# Substitutions in a nanobody directed at a Nocardia DUF4259 protein

The target is a DUF4259 domain-containing protein from Nocardia.

Target sequence: MGTWGEGLLDSDGAHDALDGLRDVDSSTAEARVREMCGYLLESEYADCYDAQGVIGIAVLSTHLCAPNPGDTDIDRLAAGIQLTPTPELRLLLLRCLSRIQDPADNEWFDLWEDTGNGVGTEMIRSLDRYRDALAAWPTVSGGVSRS

Starting nanobody, numbered sequentially along the chain: EVQLVESGGGVVQPGGSLRLSCAASGFTLSEYFMYWYRQAAGIERELIASILNDGDTFYVDSVKGRFTISRDNSENTMYLQMNSLRAEDTGLYYCAKHDTSAPHFSPGNRDRKFVWGQGTLVTVSS

Backbone model:
């Protein structure tokens, strides 16, 4: 049985986004993530390909923060990626997940929902684990700015 | 009509400074993510700096500490202050904003999802 990470990485958008981060330095990887996140957040309509890409980045970032033993698919896709999920980058990703979890004007949601039986809602809920992980890390209350 | 106009480029010695301007019209600049790109001859445009609508800034390592992005909301203008310029900073500098006016069904135009200015040339040479 696949994990939420495996199902969320089964897209061209996610693989292309991760490929675009491979074999570049950390600063360049962050620049590319910020470009993709910014486009998603400012688009009136959330494009499925762009949403898939940002979902892939969010799954990767959660893995980098808290690696899950036995998740060999994300380990393979993360090979050669030097992204550092700084607090600021994690906040940007949380904004993106909030956008993707909003069904309004959302091609990613619409395509899943068109398969029937509430699948769009299930896909939205599948992102909760990654949102929660990014929001919680680091969870130490002293000395860390969240703004 | 959304427009971006860059200015402030020129010829400067290594170690010198320039301040680029990006005048925006047709939208309120502070409500959007804004970007600076540069393009050296024969190379793809590269992102060098950005400023989010909440004021958060980002710089690539090659310019960090030397370049500063800022904006003046009363003039609807973004700036790039460039200090300690080097020969490798030579290129055409663009400001950019995401193109959110594109139709929902515009497949195949995903690589060019920005509104660009015409660019301003910066030449760093002795």
């Amino acid at each position: 049985m696949g994990t939420w990470g495996e199902g969320l990485l089964d897209s061209d958008g996610a693989h292309d986004a991760l490929d675009g981060l491979r074999d570049v330095d950390s600063s360049t990887a962050e620049a590319r993530v910020r470009e993709m996140c910014g486009y998603l957040l400012e688009s009136e309509y959330a494009d499925c390909y762009d949403a898939q890409g940002v979902i892939g980045i969010a799954v990767l970032s959660t893995h980098l923060c808290a690696p899950n033993p036995g998740d060999t698919d994300i380990d393979r896709l993360a090979a050669g990626i030097q992204l550092t999920p700084t607090p600021e980058l994690r906040l940007l990703l949380l904004r993106c997940l909030s956008r993707i979890q909003d069904p309004a004007d959302n091609e990613w949601f619409d395509l899943w929902e068109d398969t029937g039986n509430g699948v769009g809602t299930e896909m939205i809920r599948s992102l909760d684990r990654y949102r929660d992980a990014l929001a919680a890390w680091p969870t130490v209350s002293g000395g860390v700015s969240r703004s | 009509e959304v427009q971006l106009v860059e200015s402030g480029g020129g010829v400067v010695q290594p170690g010198g400074s320039l301040r680029l301007s990006c005048a925006a019209s047709g939208f309120t600049l502070s409500e959007y993510f804004m970007y600076w790109y540069r393009q050296a001859a024969g190379i793809e445009r590269e992102l060098i700096a950005s400023i989010l609508n909440d004021g958060d800034t980002f710089y690539v390592d090659s310019v960090k500490g030397r370049f500063t992005i800022s904006r003046d909301n009363s003039e609807n203008t973004m700036y790039l202050q460039m200090n300690s310029l080097r020969a490798e900073d030579t290129g055409l500098y663009y400001c950019a904003k995401h193109d959110t006016s594109a139709p929902h069904f515009s497949p195949g135009n995903r690589d060019r999802k920005f509104v660009w200015g015409q660019g301003t040339l910066v030449t760093v040479s002795s």

Every structure and outcome described here is a computed prediction, not an experimental finding.

(1) As far as binding the target goes, lysine in place of Asp56 in the binder's CDR2 is predicted to be highly detrimental. The aspartate forms a salt bridge with target Arg34, whereas the mutant cannot be placed reliably on the target. Reversing the charge probably turns an attraction into a repulsion. The starting design remains the parent sequence, the best design so far and the one from which the next mutant is made.

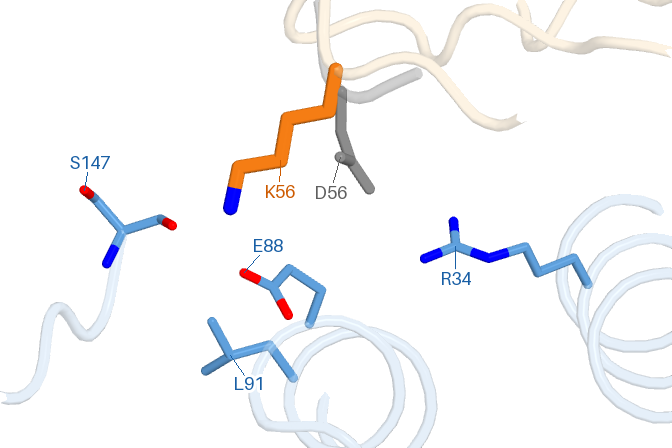
Lysine (orange) in place of binder Asp56 (gray), overlaid on the parent pose, with target Arg34, Glu88, Leu91 and Ser147 in blue. Throughout, dashed lines are the polar contacts of just the one model drawn; the text follows the consensus of the predictions, so the two can differ.

(2) With proline in place of Arg110 in the binder's CDR3, the modelled complex seems more tightly bound. Neither residue keeps a steady contact with the target. Elsewhere, binder Val60 comes to rest against target Ser27, and binder His98 loses its packing with target Glu42. These changes do not clearly explain the gain, though an effect on loop shape is possible. Pro110 enters the parent sequence.

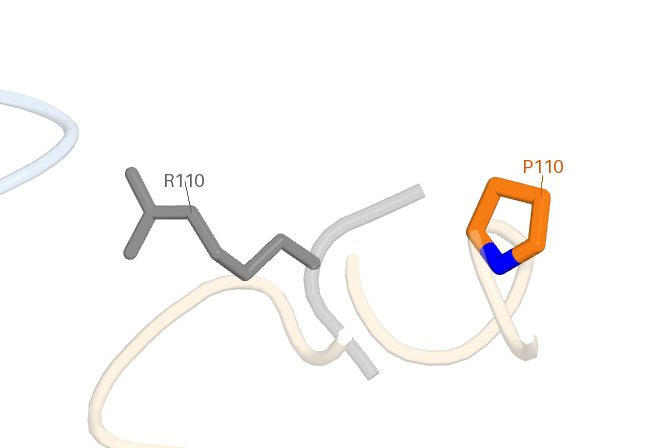
Proline in place of binder Arg110, with the earlier binder overlaid on the new pose and no target residue near enough to draw.

(3) For the mutant with glutamate in place of Thr100 in CDR3, binding is expected to decrease relative to the parent sequence. Threonine lies against target Glu42 and Ser43, while glutamate only grazes target Tyr39 and Glu42. A longer side chain may fit poorly here, and this one also brings negative charge toward an acid. New contacts elsewhere, including a salt bridge from binder Asp54 to target Arg95, do not make up the difference, so Thr100 stays.

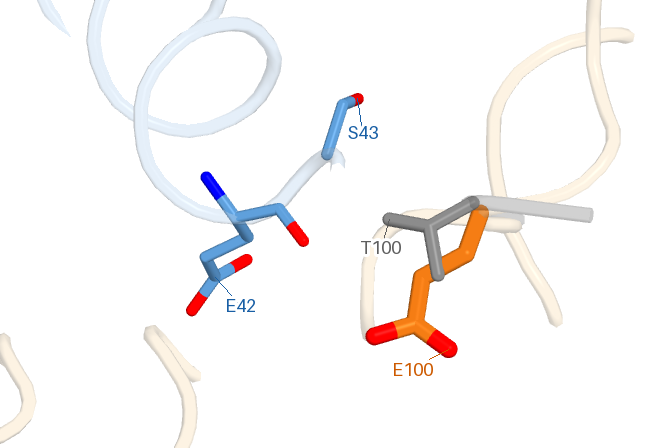
Glutamate in place of binder Thr100, with target Glu42 and Ser43.

(4) What glutamine in place of binder Asp56 does is sharply reduce predicted binding. Glutamine hydrogen-bonds to target Arg34 and leans on target Glu88, but the salt bridge is gone and the binder shifts on the target. Taken with the lysine mutant, this suggests that the negative charge itself matters, and that a neutral hydrogen bond is a poor replacement. Asp56 is retained.

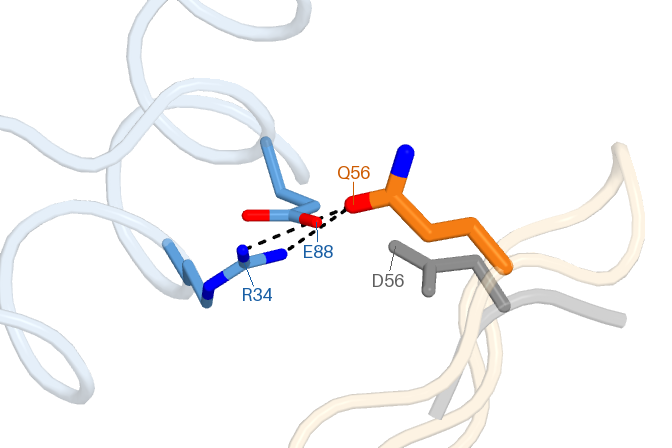
Glutamine in place of binder Asp56, with target Arg34 and Glu88.

(5) Swapped into the parent sequence, proline in place of His98 in CDR3 impairs computed binding. Histidine covers Gly38 and Tyr39 on a target helix and hydrogen-bonds to the backbone of that tyrosine. Proline touches target Tyr39 and Glu42, but its side chain cannot form such a bond. The pose shifts, and binder His104 parts from target Asp47. The missing hydrogen bond is a plausible cause, and the substitution is dropped.

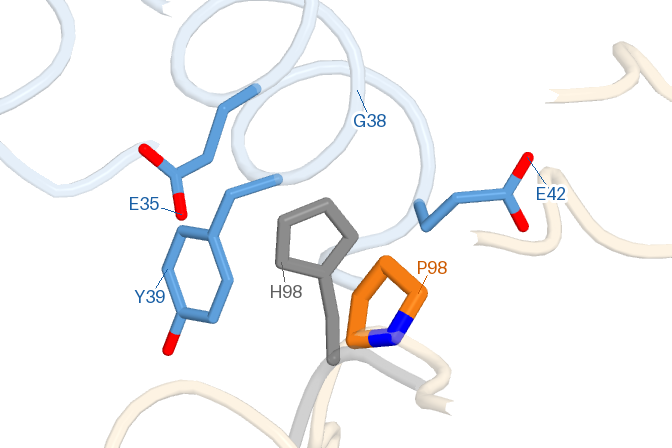
Proline in place of binder His98, with target Glu35, Gly38, Tyr39 and Glu42.

(6) When phenylalanine is put in place of binder His98, predicted affinity for the target falls. The new ring lies across target Glu35, Gly38 and Tyr39 without the hydrogen bond to the Tyr39 backbone. Binder Val60 and His104 also lose their respective contacts with target Ser27 and Asp47. Aromatic packing alone appears unable to replace histidine's polar ring, and His98 stays.

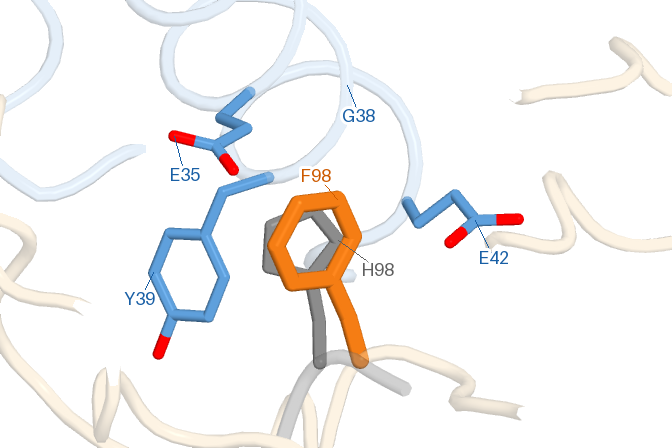
Phenylalanine in place of binder His98, with target Glu35, Gly38, Tyr39 and Glu42.

(7) For binding to the target, threonine in place of Phe33 in CDR1 together with serine in place of Phe58 in CDR2 is predicted to be severely detrimental. In the parent sequence, Phe33 sits against target Gly38, Leu41 and Glu42, with a backbone hydrogen bond to Glu42, while Phe58 covers target Glu30, Ala31 and Arg34. The mutant has no dependable binding pose. Two small polar side chains probably leave much of this helix uncovered, although their separate costs are unknown. Neither is kept.

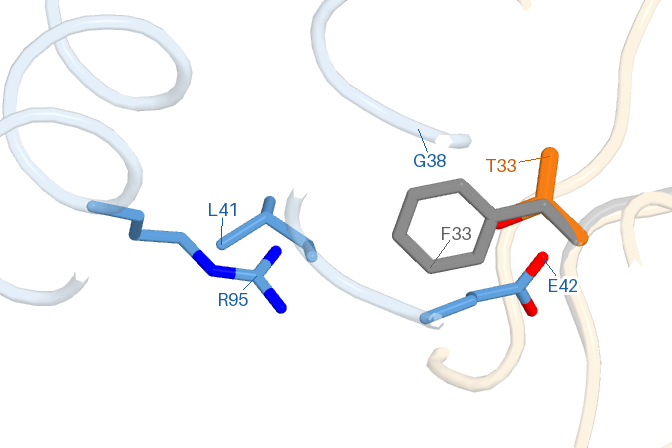
Threonine in place of binder Phe33, overlaid on the parent pose, with target Gly38, Leu41, Glu42 and Arg95.

(8) With valine in place of Tyr32 in CDR1, the modelled complex seems about as tightly bound as before. Tyrosine rests on target Glu42, which valine scarcely reaches, and the contact between binder His104 and target Asp47 also lapses. Neither contact therefore appears essential in this setting. The parent sequence keeps Tyr32.

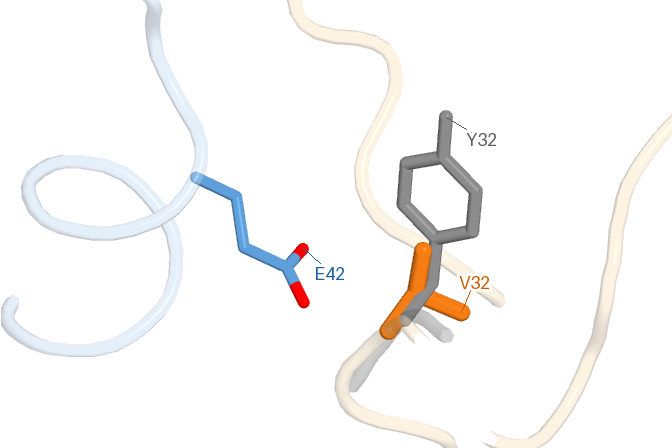
Valine in place of binder Tyr32, with target Glu42.

(9) Once leucine stands in place of Lys113 in CDR3, binding is expected to drop far below that of the parent sequence. The lysine, which forms a salt bridge with target Asp50 in the starting design, simply lies against target Tyr39 in the current parent. Leucine could in principle supply similar packing, yet no reliable pose emerges. A polar tip may matter near this acidic surface, and the substitution is discarded.

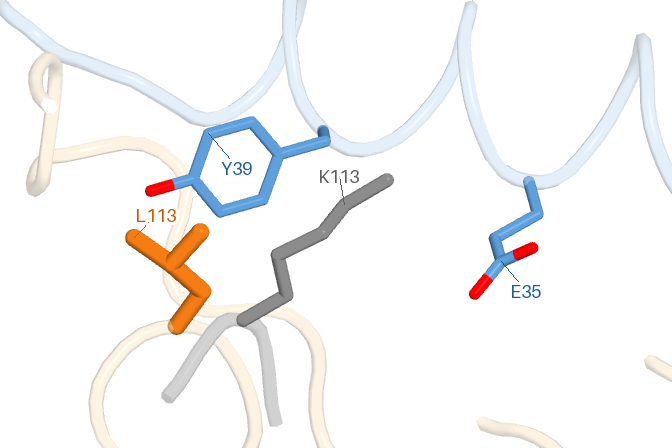
Leucine in place of binder Lys113, overlaid on the parent pose, with target Glu35 and Tyr39.

(10) The predicted effect of tyrosine in place of binder Phe33 is to reduce binding greatly. The substitution adds only a hydroxyl to the ring that meets target Gly38, Leu41 and Glu42, but the binder's placement becomes uncertain. The site may lack room for that group, or a partner to compensate for its removal from water. Phe33 is retained.

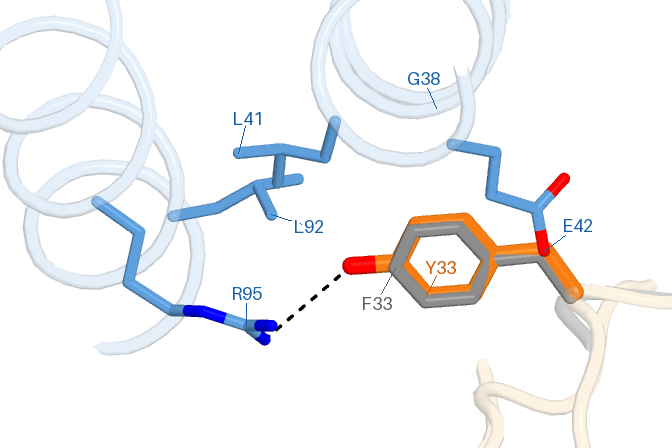
Tyrosine in place of binder Phe33, with target Gly38, Leu41, Glu42, Leu92 and Arg95.

(11) Introduced together into the parent sequence, leucine in place of Thr57 in CDR2 and isoleucine in place of Lys113 strongly impair computed binding. Thr57 only brushes target Ser147, and leucine finds no steady partner. Isoleucine preserves the packing with target Tyr39, while binder Asp54, His104 and Phe105 gain contacts with target Arg95, Tyr49 and Glu35, respectively. The contacts thus do not explain the loss. It echoes the result for leucine at 113, but position 57 may contribute, and neither substitution is kept.

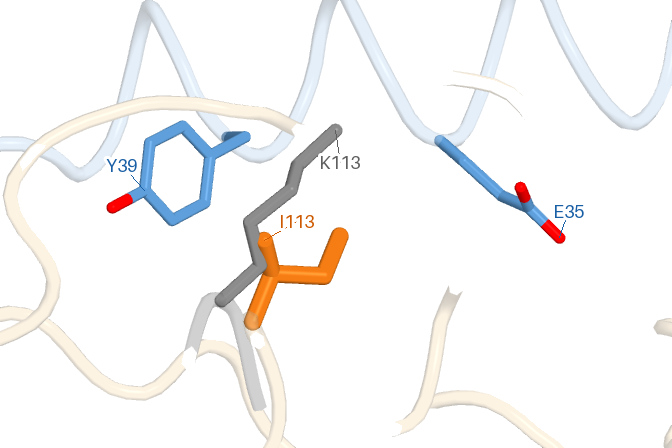
Isoleucine in place of binder Lys113, with target Glu35 and Tyr39.

(12) When the binder carries valine in place of Phe33 and tyrosine in place of Thr57, predicted affinity falls steeply. The mutant yields no trustworthy pose from which to read new contacts. Valine is hydrophobic but may be too short to span target Gly38, Leu41 and Glu42 as the phenyl ring does. Added bulk at 57, near target Ser147, could also be responsible. The parent sequence is unchanged.

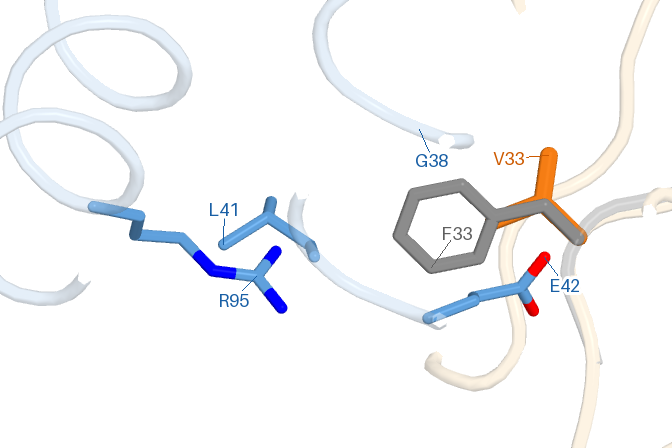
Valine in place of binder Phe33, overlaid on the parent pose, with target Gly38, Leu41, Glu42 and Arg95.

(13) As far as predicted binding goes, leucine in place of binder Phe33 combined with tyrosine in place of binder His98 is very detrimental. The two original rings both contact target Gly38, and without them the binder has no well-defined position. Reshaping both probably spoils a close fit over the glycine, whose lack of a side chain exposes the helix backbone. The loss cannot be assigned to either alone, and both are dropped.

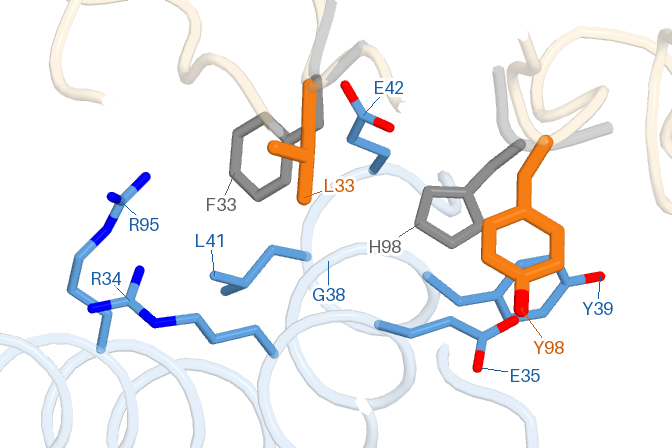
Leucine in place of binder Phe33 and tyrosine in place of His98, overlaid on the parent pose, with target residues including Glu35, Gly38, Tyr39, Leu41 and Glu42.

(14) With leucine in place of binder Phe58, the modelled complex seems much more loosely bound. Leucine still meets target Glu30, Ala31 and Arg34, but binder Phe33, Val60 and His104 lose their respective contacts with target Leu41, Ser27 and Asp47. Binder Asp61 also approaches the like-charged target Asp25. The broad, flat ring may help seat the whole binder, and Phe58 stays.

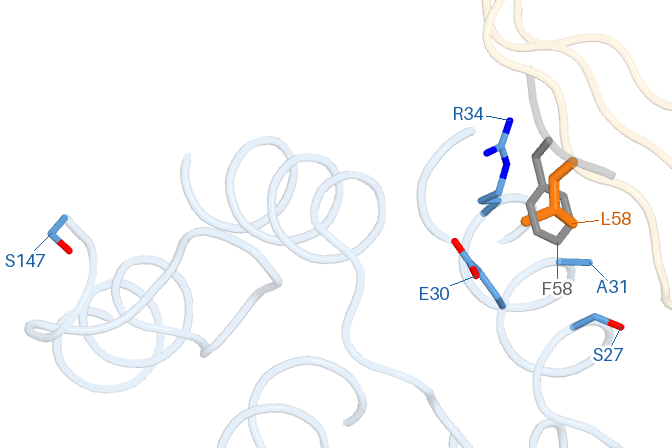
Leucine in place of binder Phe58, with target Ser27, Glu30, Ala31, Arg34 and Ser147.

(15) For the mutant with lysine in place of binder Thr100, binding is expected to decrease greatly relative to the parent sequence. Lysine keeps the packing with target Glu42 and hydrogen-bonds to its backbone, but forms no salt bridge and gives up target Ser43. Binder Asp99 gains a backbone hydrogen bond with target Tyr39, while binder His104 leaves target Asp47. Since glutamate also does poorly here, compact size may matter more than charge. Thr100 is retained.

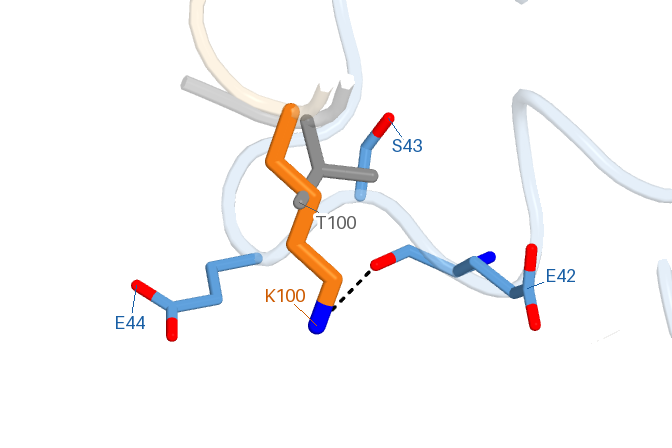
Lysine in place of binder Thr100, with target Glu42, Ser43 and Glu44.

(16) What glycine in place of Pro103 and glutamine in place of Lys113, both in CDR3, jointly do is boost predicted binding. Proline hardly reaches target Tyr39, whereas glycine makes a backbone hydrogen bond with it, and glutamine maintains the packing that lysine had with the same tyrosine. Target Arg95 gains a hydrogen bond from binder Asn53 and a salt bridge from binder Asp54. Binder Thr100 also reaches target Tyr39, though binder Val60 leaves target Ser27. Glycine may let the loop settle closer while glutamine keeps position 113 polar, but neither effect is isolated. Both substitutions enter the parent sequence.

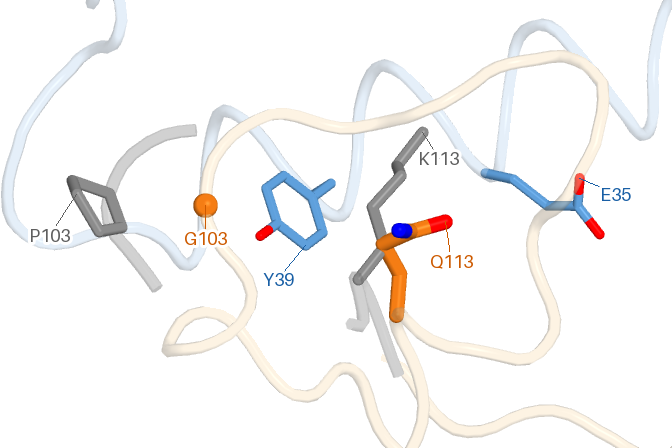
Glycine in place of binder Pro103 and glutamine in place of Lys113, with target Glu35 and Tyr39.

(17) Swapped into this parent sequence, tyrosine in place of binder His98 severely impairs computed binding. Histidine here hydrogen-bonds to the backbones of both target Glu35 and Tyr39. Tyrosine keeps the Glu35 bond and the packing along the helix but loses the Tyr39 bond, as proline and phenylalanine do, which points to that bond as important. Binder Phe33 and Asp56 also lose contact with target Leu92 and Glu88, respectively. His98 stays.

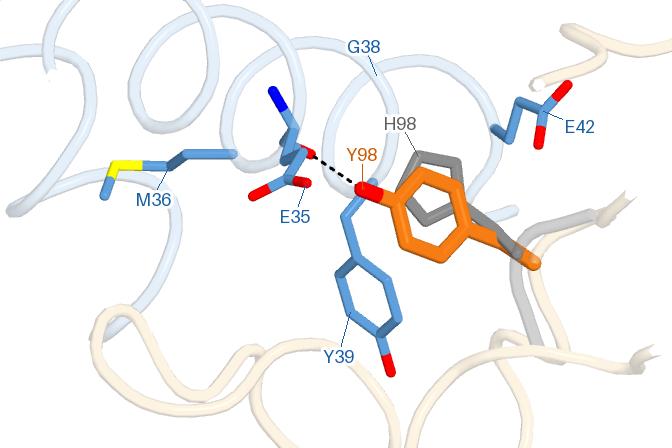
Tyrosine in place of binder His98, with target Glu35, Met36, Gly38, Tyr39 and Glu42.

(18) When lysine is put in place of binder Pro110, predicted affinity for the target rises. Proline has no steady target contact, whereas lysine forms a salt bridge with target Glu35, which plausibly outweighs the lost packing between binder Gln113 and target Tyr39. Positive charge alone is an incomplete explanation, since the original arginine makes no such bridge. Lysine's shape, or the intervening substitutions in the loop, may allow the pairing. Lys110 is carried forward.

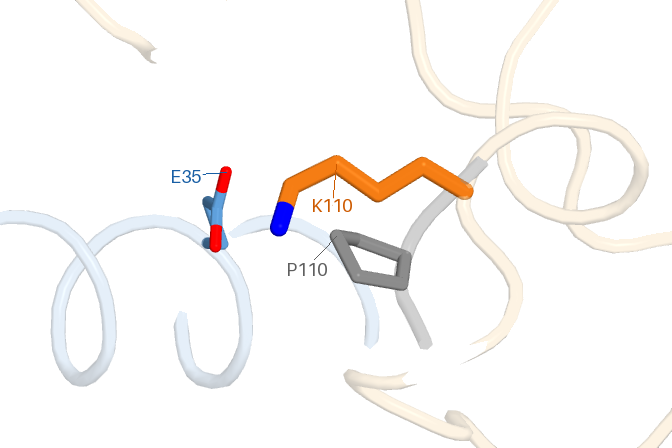
Lysine in place of binder Pro110, with target Glu35.

The best design overall has glycine in place of Pro103, lysine in place of Arg110 and glutamine in place of Lys113. It is predicted to bind far better than the starting nanobody, and its interface is modelled with confidence.

Final sequence: EVQLVESGGGVVQPGGSLRLSCAASGFTLSEYFMYWYRQAAGIERELIASILNDGDTFYVDSVKGRFTISRDNSENTMYLQMNSLRAEDTGLYYCAKHDTSAGHFSPGNKDRQFVWGQGTLVTVSS

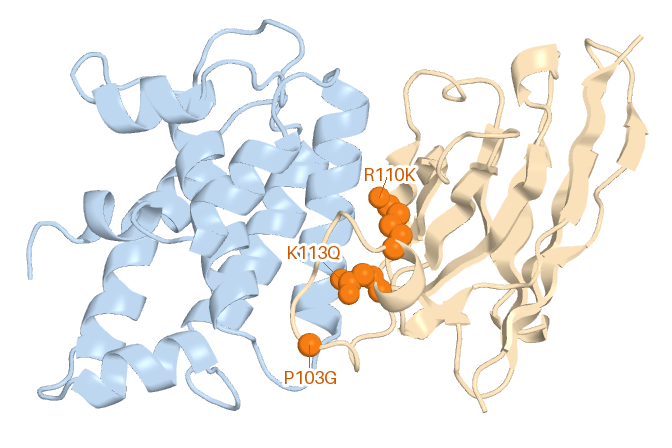
The whole final complex, with the target pale blue, the binder pale orange and the side chains that differ from the start as orange spheres.

The predictions favor a binder that fits rings closely against the target helix running through Glu30 to Glu42. This calls for phenylalanine at binder positions 33 and 58, and for histidine at 98, where it can hydrogen-bond to the helix backbone. Around this core, they favor well-placed charges: binder Asp56 opposite target Arg34 and binder Lys110 opposite target Glu35. Binder Asn53 and Asp54 engage target Arg95, and binder Phe105 lies against target Glu35, Met36 and Tyr39, although no mutant tests these positions directly.

Near target Tyr39, the favored CDR3 has a compact threonine at 100 and the combination of glycine at 103 with glutamine at 113, while position 32 in CDR1 tolerates valine. The predictions argue against shrinking or enlarging the core rings, removing the negative charge at 56, placing a long charged side chain at 100, or putting a branched hydrophobic residue at 113.